# Minibinder mutations against a Dyadobacter DUF3168 domain-containing protein

Target sequence: MITRAFIQKLLATSFVTSLVGSRIYPNVIKENATLPAVYVFADGMEDESCYDPESTKNGSVEIGVYAGSYAEASNVMSAIRLSLDKFSGVVSGVGIVIMSGQEVTDGFDEKLKAHIKVVEYSALAEAR

Starting binder: DDFFRRFFFGDADSAAFRDDDFRRDQFRLLENGDFDEFMDRIEDAISGFSSFIQRILTRRFNRFADRIRRSNGRGLRDQFDRFFYRNFR

In silico complex, binder last:
């Protein structure tokens, strides 16, 4: 639910897709993926109350950028954050409220031969 | 569906995480509230991955374990099965 909403929000954002095209994937990026690429991993999305059929779910969303250079990874991350930080709206039938992102790691992965940046979001989601 | 089923790594590296006995052991650690031991076992199991993948997986498992601890194991079976499937199939 929320993973799809995050992906769709990014796909709808032209300054993101101008950098990564449609290479925005759930959970992981394949080791042979074309770079730059993005993954979206949502975790912890549970109902706040099991007795409320329209309950709001909350949790964390991890977004990673893989790119061929640090500058490219930084540019993609900046575009992602501009699209997602503090966004509130409806995406693909899901009402979402996204907090400001926290960039939690960056570096170079020798096995993936990629520069990597990761941001974490707290978000609230409600099915509409 | 298939778009949401991707792997960071080859099948051999992740095979332990699809093993029923390993999953059962990890489930029981969480069920018993042995979160430190759970993380120790996970860190050993991922030690063959790249250092960056180890950092990503360690963060994901820590958040998962913290969520289970805070909820006193509410919905543990469903959360466990979904979490392991999303990461390893």
């Amino acid at each position: 639910m929320i993973t799809r909403a995050f992906i769709q929000k990014l796909l709808a954002t032209s300054f993101v897709t101008s950098l990564v095209g449609s290479r925005i994937y759930p959970n992981v990026i394949k080791e042979n993926a074309t770079l730059p690429a993005v993954y979206v991993f949502a975790d912890g999305m549970e109902d706040e109350s099991c007795y409320d059929p329209e309950s709001t779910k909350n949790g964390s969303v991890e977004i990673g950028v893989y790119a061929g250079s640090y500058a490219e990874a930084s540019n993609v991350m900046s575009a992602i954050r501009l699209s997602l930080d503090k966004f509130s709206g409806v995406v693909s039938g899901v009402g979402i409220v996204i907090m400001s992102g926290q960039e939690v790691t960056d570096g170079f992965d020798e096995k993936l031969k990629a520069h990597i940046k990761v941001v974490e979001y707290s978000a609230l989601a409600e099915a509409r | 569906d298939d778009f949401f089923r991707r792997f960071f790594f080859g099948d051999a590296d992740s095979a332990a995480f699809r093993d029923d006995d390993f999953r059962r052991d990890q489930f029981r650690l969480l069920e018993n509230g042995d979160f430190d031991e759970f993380m120790d076992r996970i860190e050993d199991a991922i030690s063959g991955f790249s250092s960056f993948i180890q950092r990503i997986l360690t963060r994901r498992f820590n958040r998962f374990a913290d969520r289970i601890r805070r909820s006193n194991g509410r919905g543990l079976r469903d959360q466990f099965d979904r979490f392991f499937y999303r990461n390893f199939r």

All structures and effects on binding described here are computational predictions, not measurements.

## Candidate 1: R60→Q and R67→N

Together, R60→Q and R67→N in binder helix 3 were predicted to impair binding severely. R60 had formed a salt bridge with target E62, packed against F41 and hydrogen-bonded to the N27 backbone, while R67 had paired with target D43 and touched G44. Shorter, neutral amides cannot form salt bridges, which may explain why no reliable complex emerged. The starting binder remained the working design.

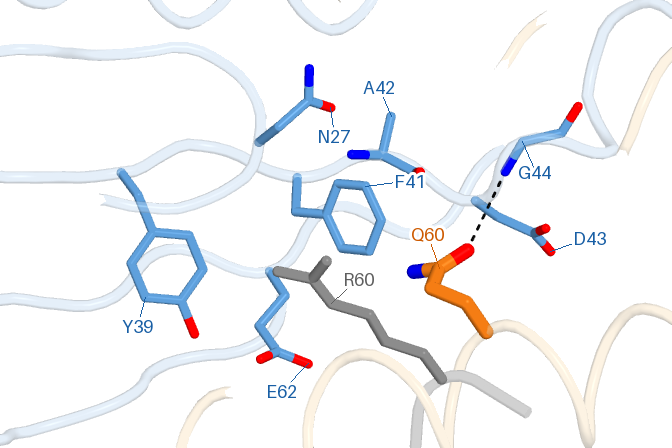
R60→Q near target N27, F41 and E62, with the old side chain gray, the new one orange and target residues blue. Here and below, any dashes link polar atoms that lie close in one sampled model; the text counts only contacts that most of the models share.

## Candidate 2: F3→Y and R60→I

A large loss of binding was predicted for F3→Y with R60→I, and both were discarded. Binder loop residue F3 had rested on target P26. Tyrosine keeps the ring, but isoleucine at position 60 offers neither a charge for target E62 nor a side-chain hydrogen bond for N27. That seemed the likelier cause, although the pose was too uncertain to tell.

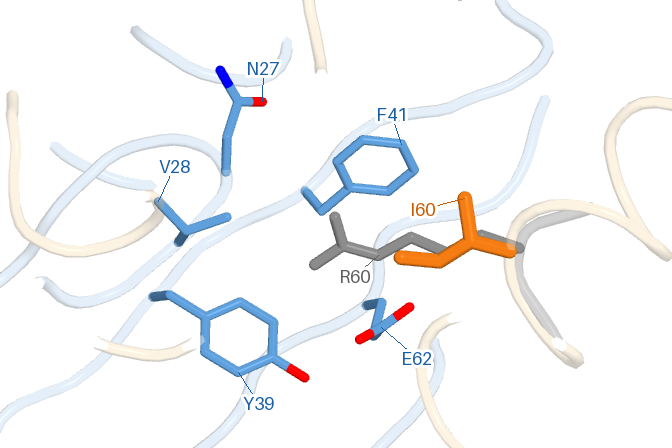
R60→I laid onto the earlier design's pose, near target N27, F41 and E62.

## Candidate 3: R6→E and R67→L

Predicted binding was essentially unchanged by R6→E with R67→L, and neither was kept. The binder's loop residue R6 had lain against the like-charged target K30, with which E6 instead made a backbone hydrogen bond. L67 lost the salt bridge to target D43, and binder F52 gained packing on target D106. Either that bridge was dispensable or the gains offset its loss.

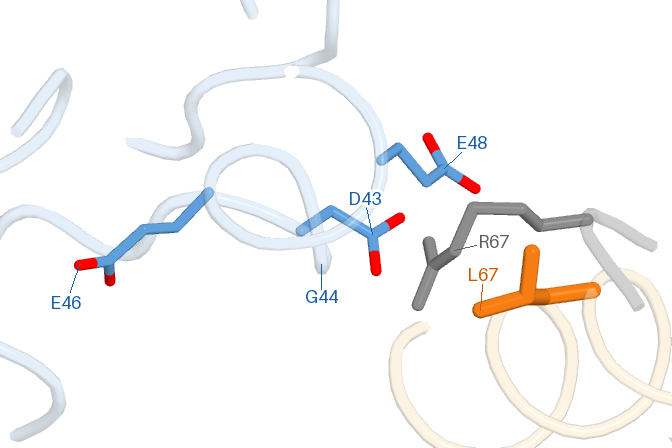
R67→L beside target D43 and G44.

## Candidate 4: F3→W and S50→F

Combining F3→W with S50→F was predicted to impair binding sharply, and the pair was dropped. In the binder's loops, F3 had contacted target P26, while S50 had hydrogen-bonded to target D109 and packed against K111. Both mutations added bulk, so crowding was plausible, but without a dependable pose neither could be singled out.

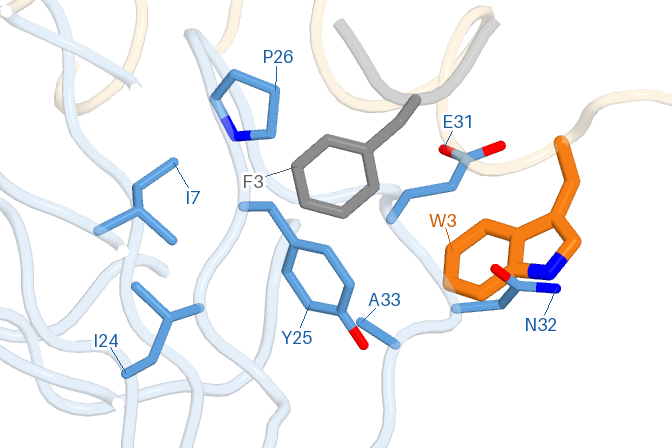
F3→W laid onto the earlier design's pose, near target Y25 and P26.

## Candidate 5: F3→W and R60→E

F3→W with R60→E was also expected to impair binding greatly and was not retained. No trustworthy complex was obtained. Besides enlarging the ring that had met target P26, the pair put a negative charge where binder R60 had bridged to target E62, probably turning attraction into repulsion.

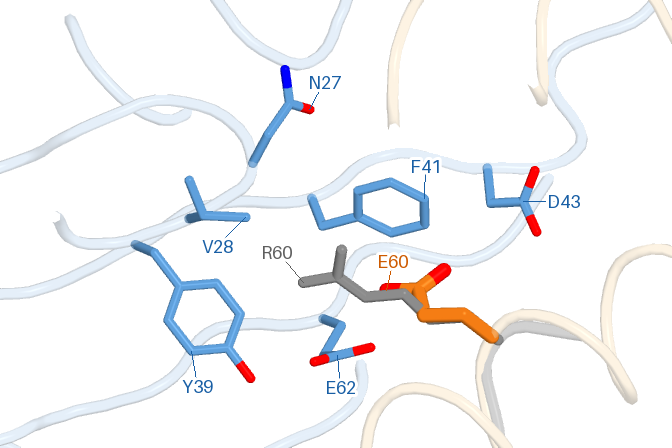
R60→E laid onto the earlier design's pose, near target F41, D43 and E62.

## Candidate 6: F3→A and S50→G

F3→A and S50→G together left predicted binding about the same, so the working design stood. A3 lost the packing on target P26, and G50 only grazed target D109 and K111. Binder I53 gained a backbone hydrogen bond with D109, F52 reached target D106 and G107, and F83 left target D43. Neither original side chain appeared essential, perhaps because neighbors compensated.

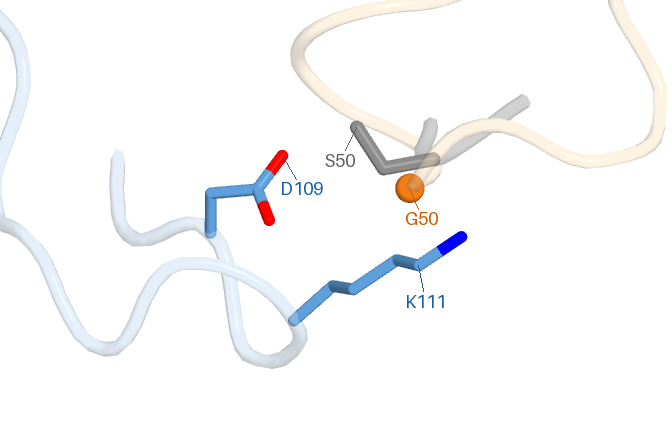
S50→G beside target D109 and K111.

## Candidate 7: I56→Y

On its own, I56→Y in binder helix 3 was predicted to impair binding severely and was rejected. I56 had made only glancing contact with target Y39, E62 and Y66, yet tyrosine left no credible pose. The space over these strand residues was probably too tight for an aromatic ring: light contact need not mean spare room.

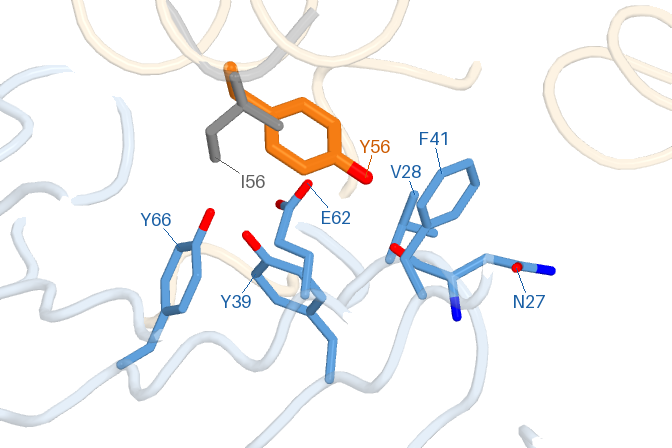
I56→Y laid onto the earlier design's pose, near target Y39, E62 and Y66.

## Candidate 8: F4→Y and R60→Q

With F4→Y and R60→Q, predicted binding fell steeply, and the candidate was set aside. Binder loop residue F4, which had packed on target P26, gained a hydroxyl, while position 60 lost the arginine linking target N27, F41 and E62. The complex could not be modelled reliably, as with every earlier replacement of R60.

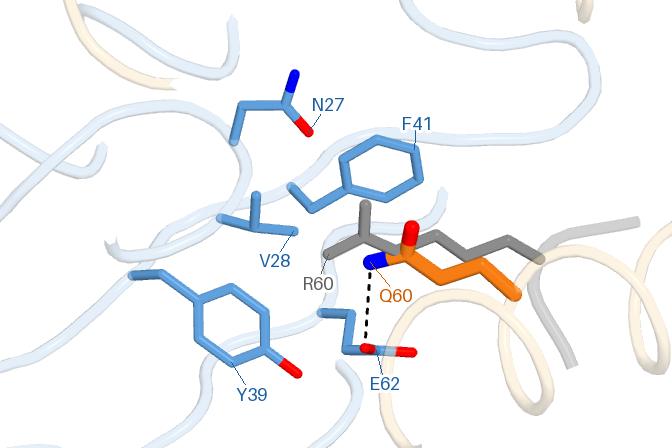
R60→Q near target N27, F41 and E62.

## Candidate 9: F4→L

F4→L had no appreciable effect on predicted binding and was not adopted. Leucine only brushed target P26, where the phenyl ring had packed. Binder F52 gained contact with target D106, and F83 lost contact with target D43. Close packing between position 4 and the proline thus seemed to matter little.

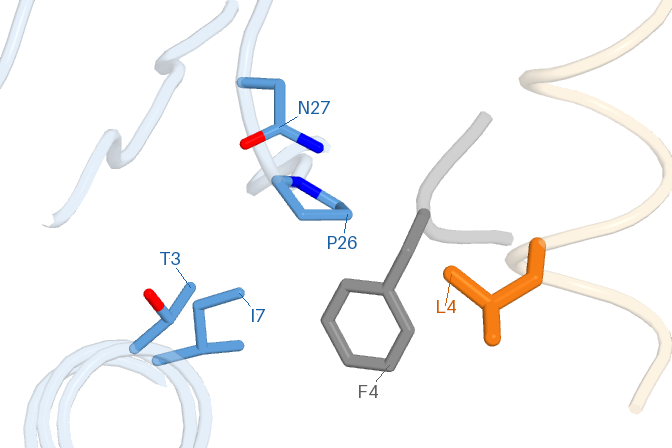
F4→L near target P26 and N27.

## Candidate 10: F4→Y

Alone, F4→Y was predicted to improve binding, and it entered the working design. The contacts did not explain the gain: Y4 had no persistent target partner, whereas F4 had packed on P26, and binder F52 lost its packing on target D109. The result did, however, point to R60→Q as the damaging mutation in candidate 8.

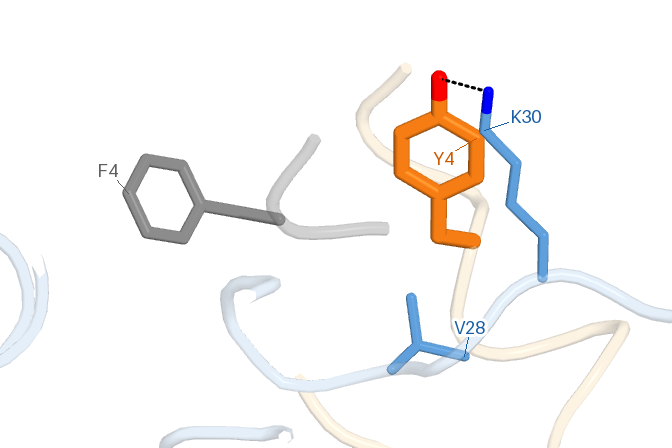
F4→Y with the old binder laid onto the new pose, near target V28 and K30.

## Candidate 11: F7→I and R86→F

The pair F7→I and R86→F was predicted to impair binding and was not carried forward. Binder loop residue 7 moved from target K30 to Y25 and P26. In helix 4, F86 still packed on target F41 but exchanged arginine's hydrogen bond to the A42 backbone for a backbone bond with N27. Binder R59 gained a salt bridge to target E62 but left V104, R63 left target S60, and binder D13 approached the like-charged target E31. Any of the lost contacts, or this repulsion, could have contributed.

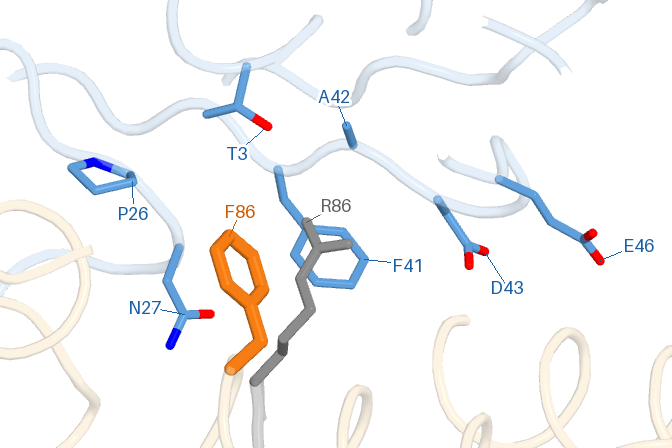
R86→F near target N27, F41 and A42.

## Candidate 12: R6→Y and F9→Y

Binding was predicted to be impaired by R6→Y with F9→Y, so the working design was unchanged. Neither binder loop residue had held a stable contact in that design. Y6 now packed on target Y25, V28 and K30, and Y9 grazed E31. Binder F52 regained target D109, but F7 lost target K30 and R63 lost target S60. The new packing may have come at the expense of existing contacts.

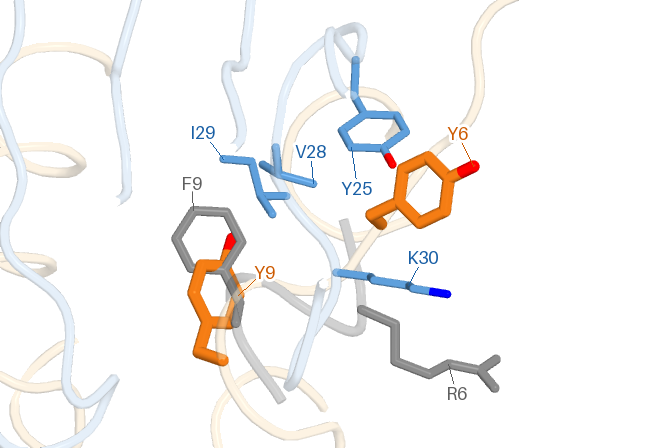
R6→Y and F9→Y with the old binder laid onto the new pose, near target Y25, V28 and K30.

## Candidate 13: R5→Y and R86→D

R5→Y combined with R86→D was expected to impair binding, and neither was kept. Binder loop position 5, previously without a steady partner, only skimmed target N27. D86 made a backbone hydrogen bond with N27 but lost arginine's contacts with target F41 and A42, and binder R63 again left target S60. Both replacements of R86 had lost the A42 bond, suggesting a role for the long hydrogen-bond donor, though neither was tested alone.

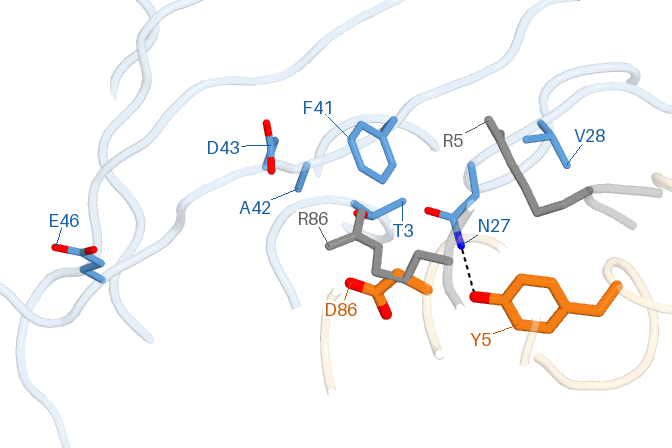
R5→Y and R86→D near target N27, F41 and A42.

## Candidate 14: F8→V

For F8→V, the prediction was impaired binding, and the mutation was discarded. Binder F8 had only lightly touched target V28, whereas V8 packed on target Y66 and L112 and formed a backbone-to-backbone hydrogen bond with I29. Binder F7 lost target K30, as in candidates 11 and 12. The loop had apparently rearranged, but the contacts did not clearly account for the decline.

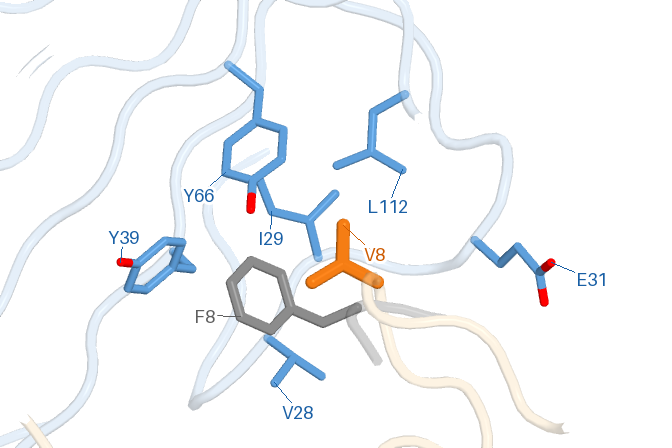
F8→V near target V28, I29, Y66 and L112.

## Candidate 15: F52→I and D78→R

Together, F52→I and D78→R were predicted to improve binding, and both joined the working design. In binder helix 3, I52 kept phenylalanine's packing on target T105, D106 and I116 and added G107 and D109, suggesting that a compact, branched side chain fitted this strand surface well. Binder R60 also packed against target E62, and F83 against target F41. Position 78 in helix 4 had no lasting target contact before or after, but its charge reversal might have suited the acidic target face, so credit could not be assigned.

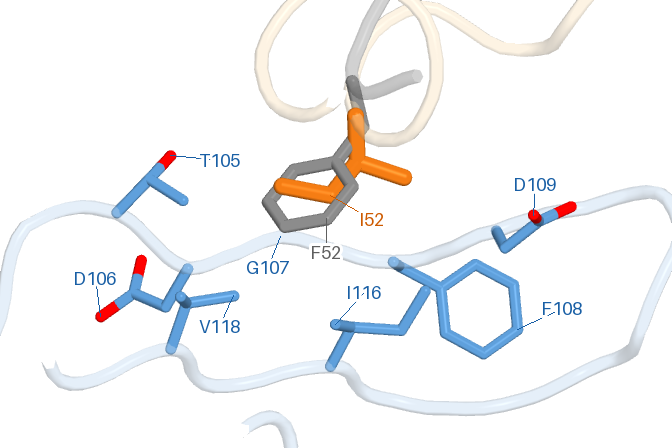
F52→I against target T105, D106, G107, D109 and I116.

## Candidate 16: R6→Q and F7→G

R6→Q with F7→G was predicted to improve binding, and both loop mutations were retained. Binder R6 had lacked a steady partner, and Q6 only brushed target K30. F7 had by then packed on target Y25, P26 and K30, whereas G7 merely skimmed V28 and K30. Elsewhere, binder S50 gained packing on target D109, and R86 a hydrogen bond to target N27. A more flexible, less positive loop may have let the binder seat better, but the two mutations were not separated.

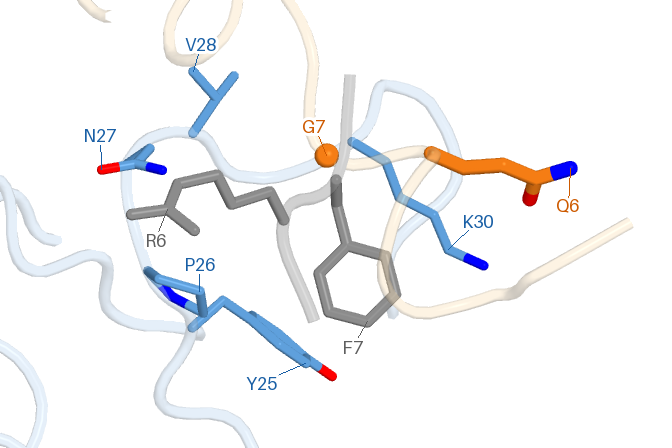
R6→Q and F7→G near target P26, V28 and K30.

## Final design

The best design carried F4→Y, R6→Q, F7→G, F52→I and D78→R. It was predicted to bind far better than the starting binder, with a confidently modelled interface.

Final binder: DDFYRQGFFGDADSAAFRDDDFRRDQFRLLENGDFDEFMDRIEDAISGFSSIIQRILTRRFNRFADRIRRSNGRGLRRQFDRFFYRNFR

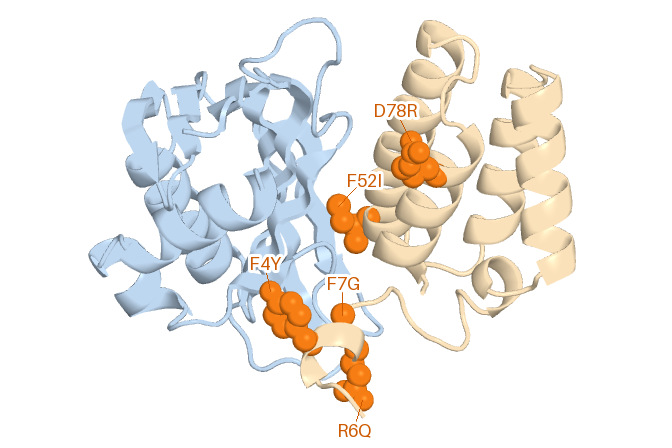
The final complex, with the target pale blue, the binder pale orange and side chains that differ from the start as orange spheres.

## What the predictions favor

The predictions favored arginines along binder helix 3, facing the acidic residues of the target's strands. R60, spanning target N27, F41 and E62, had the strongest support, since every candidate replacing it fared far worse. R59 and R63 paired with target E120 but were never mutated, while R67, paired with target D43, seemed more replaceable. In helix 4, F83 and R86 covered target F41, with R86 also hydrogen-bonding to N27 and the A42 backbone.

Compact hydrophobic side chains suited binder positions 52 and 56, with I52 on target T105–G107, D109 and I116, and I56 on target V118. Nearby, binder R55 hydrogen-bonded to target T105 and the D106 backbone, S50 to target D109, and the G48 backbone to target K111, which also formed a salt bridge with binder D13.

In the binder's N-terminal loop, the favored combination was Y4, Q6 and G7, with Y4 finally resting on target P26 and F9 on target V28. Extra contacts from this loop were no guarantee of better predicted binding. The predictions argued against replacing R60, placing tyrosine at 56 or valine at 8 and, less certainly, replacing R86 or adding bulk at 3 or 50.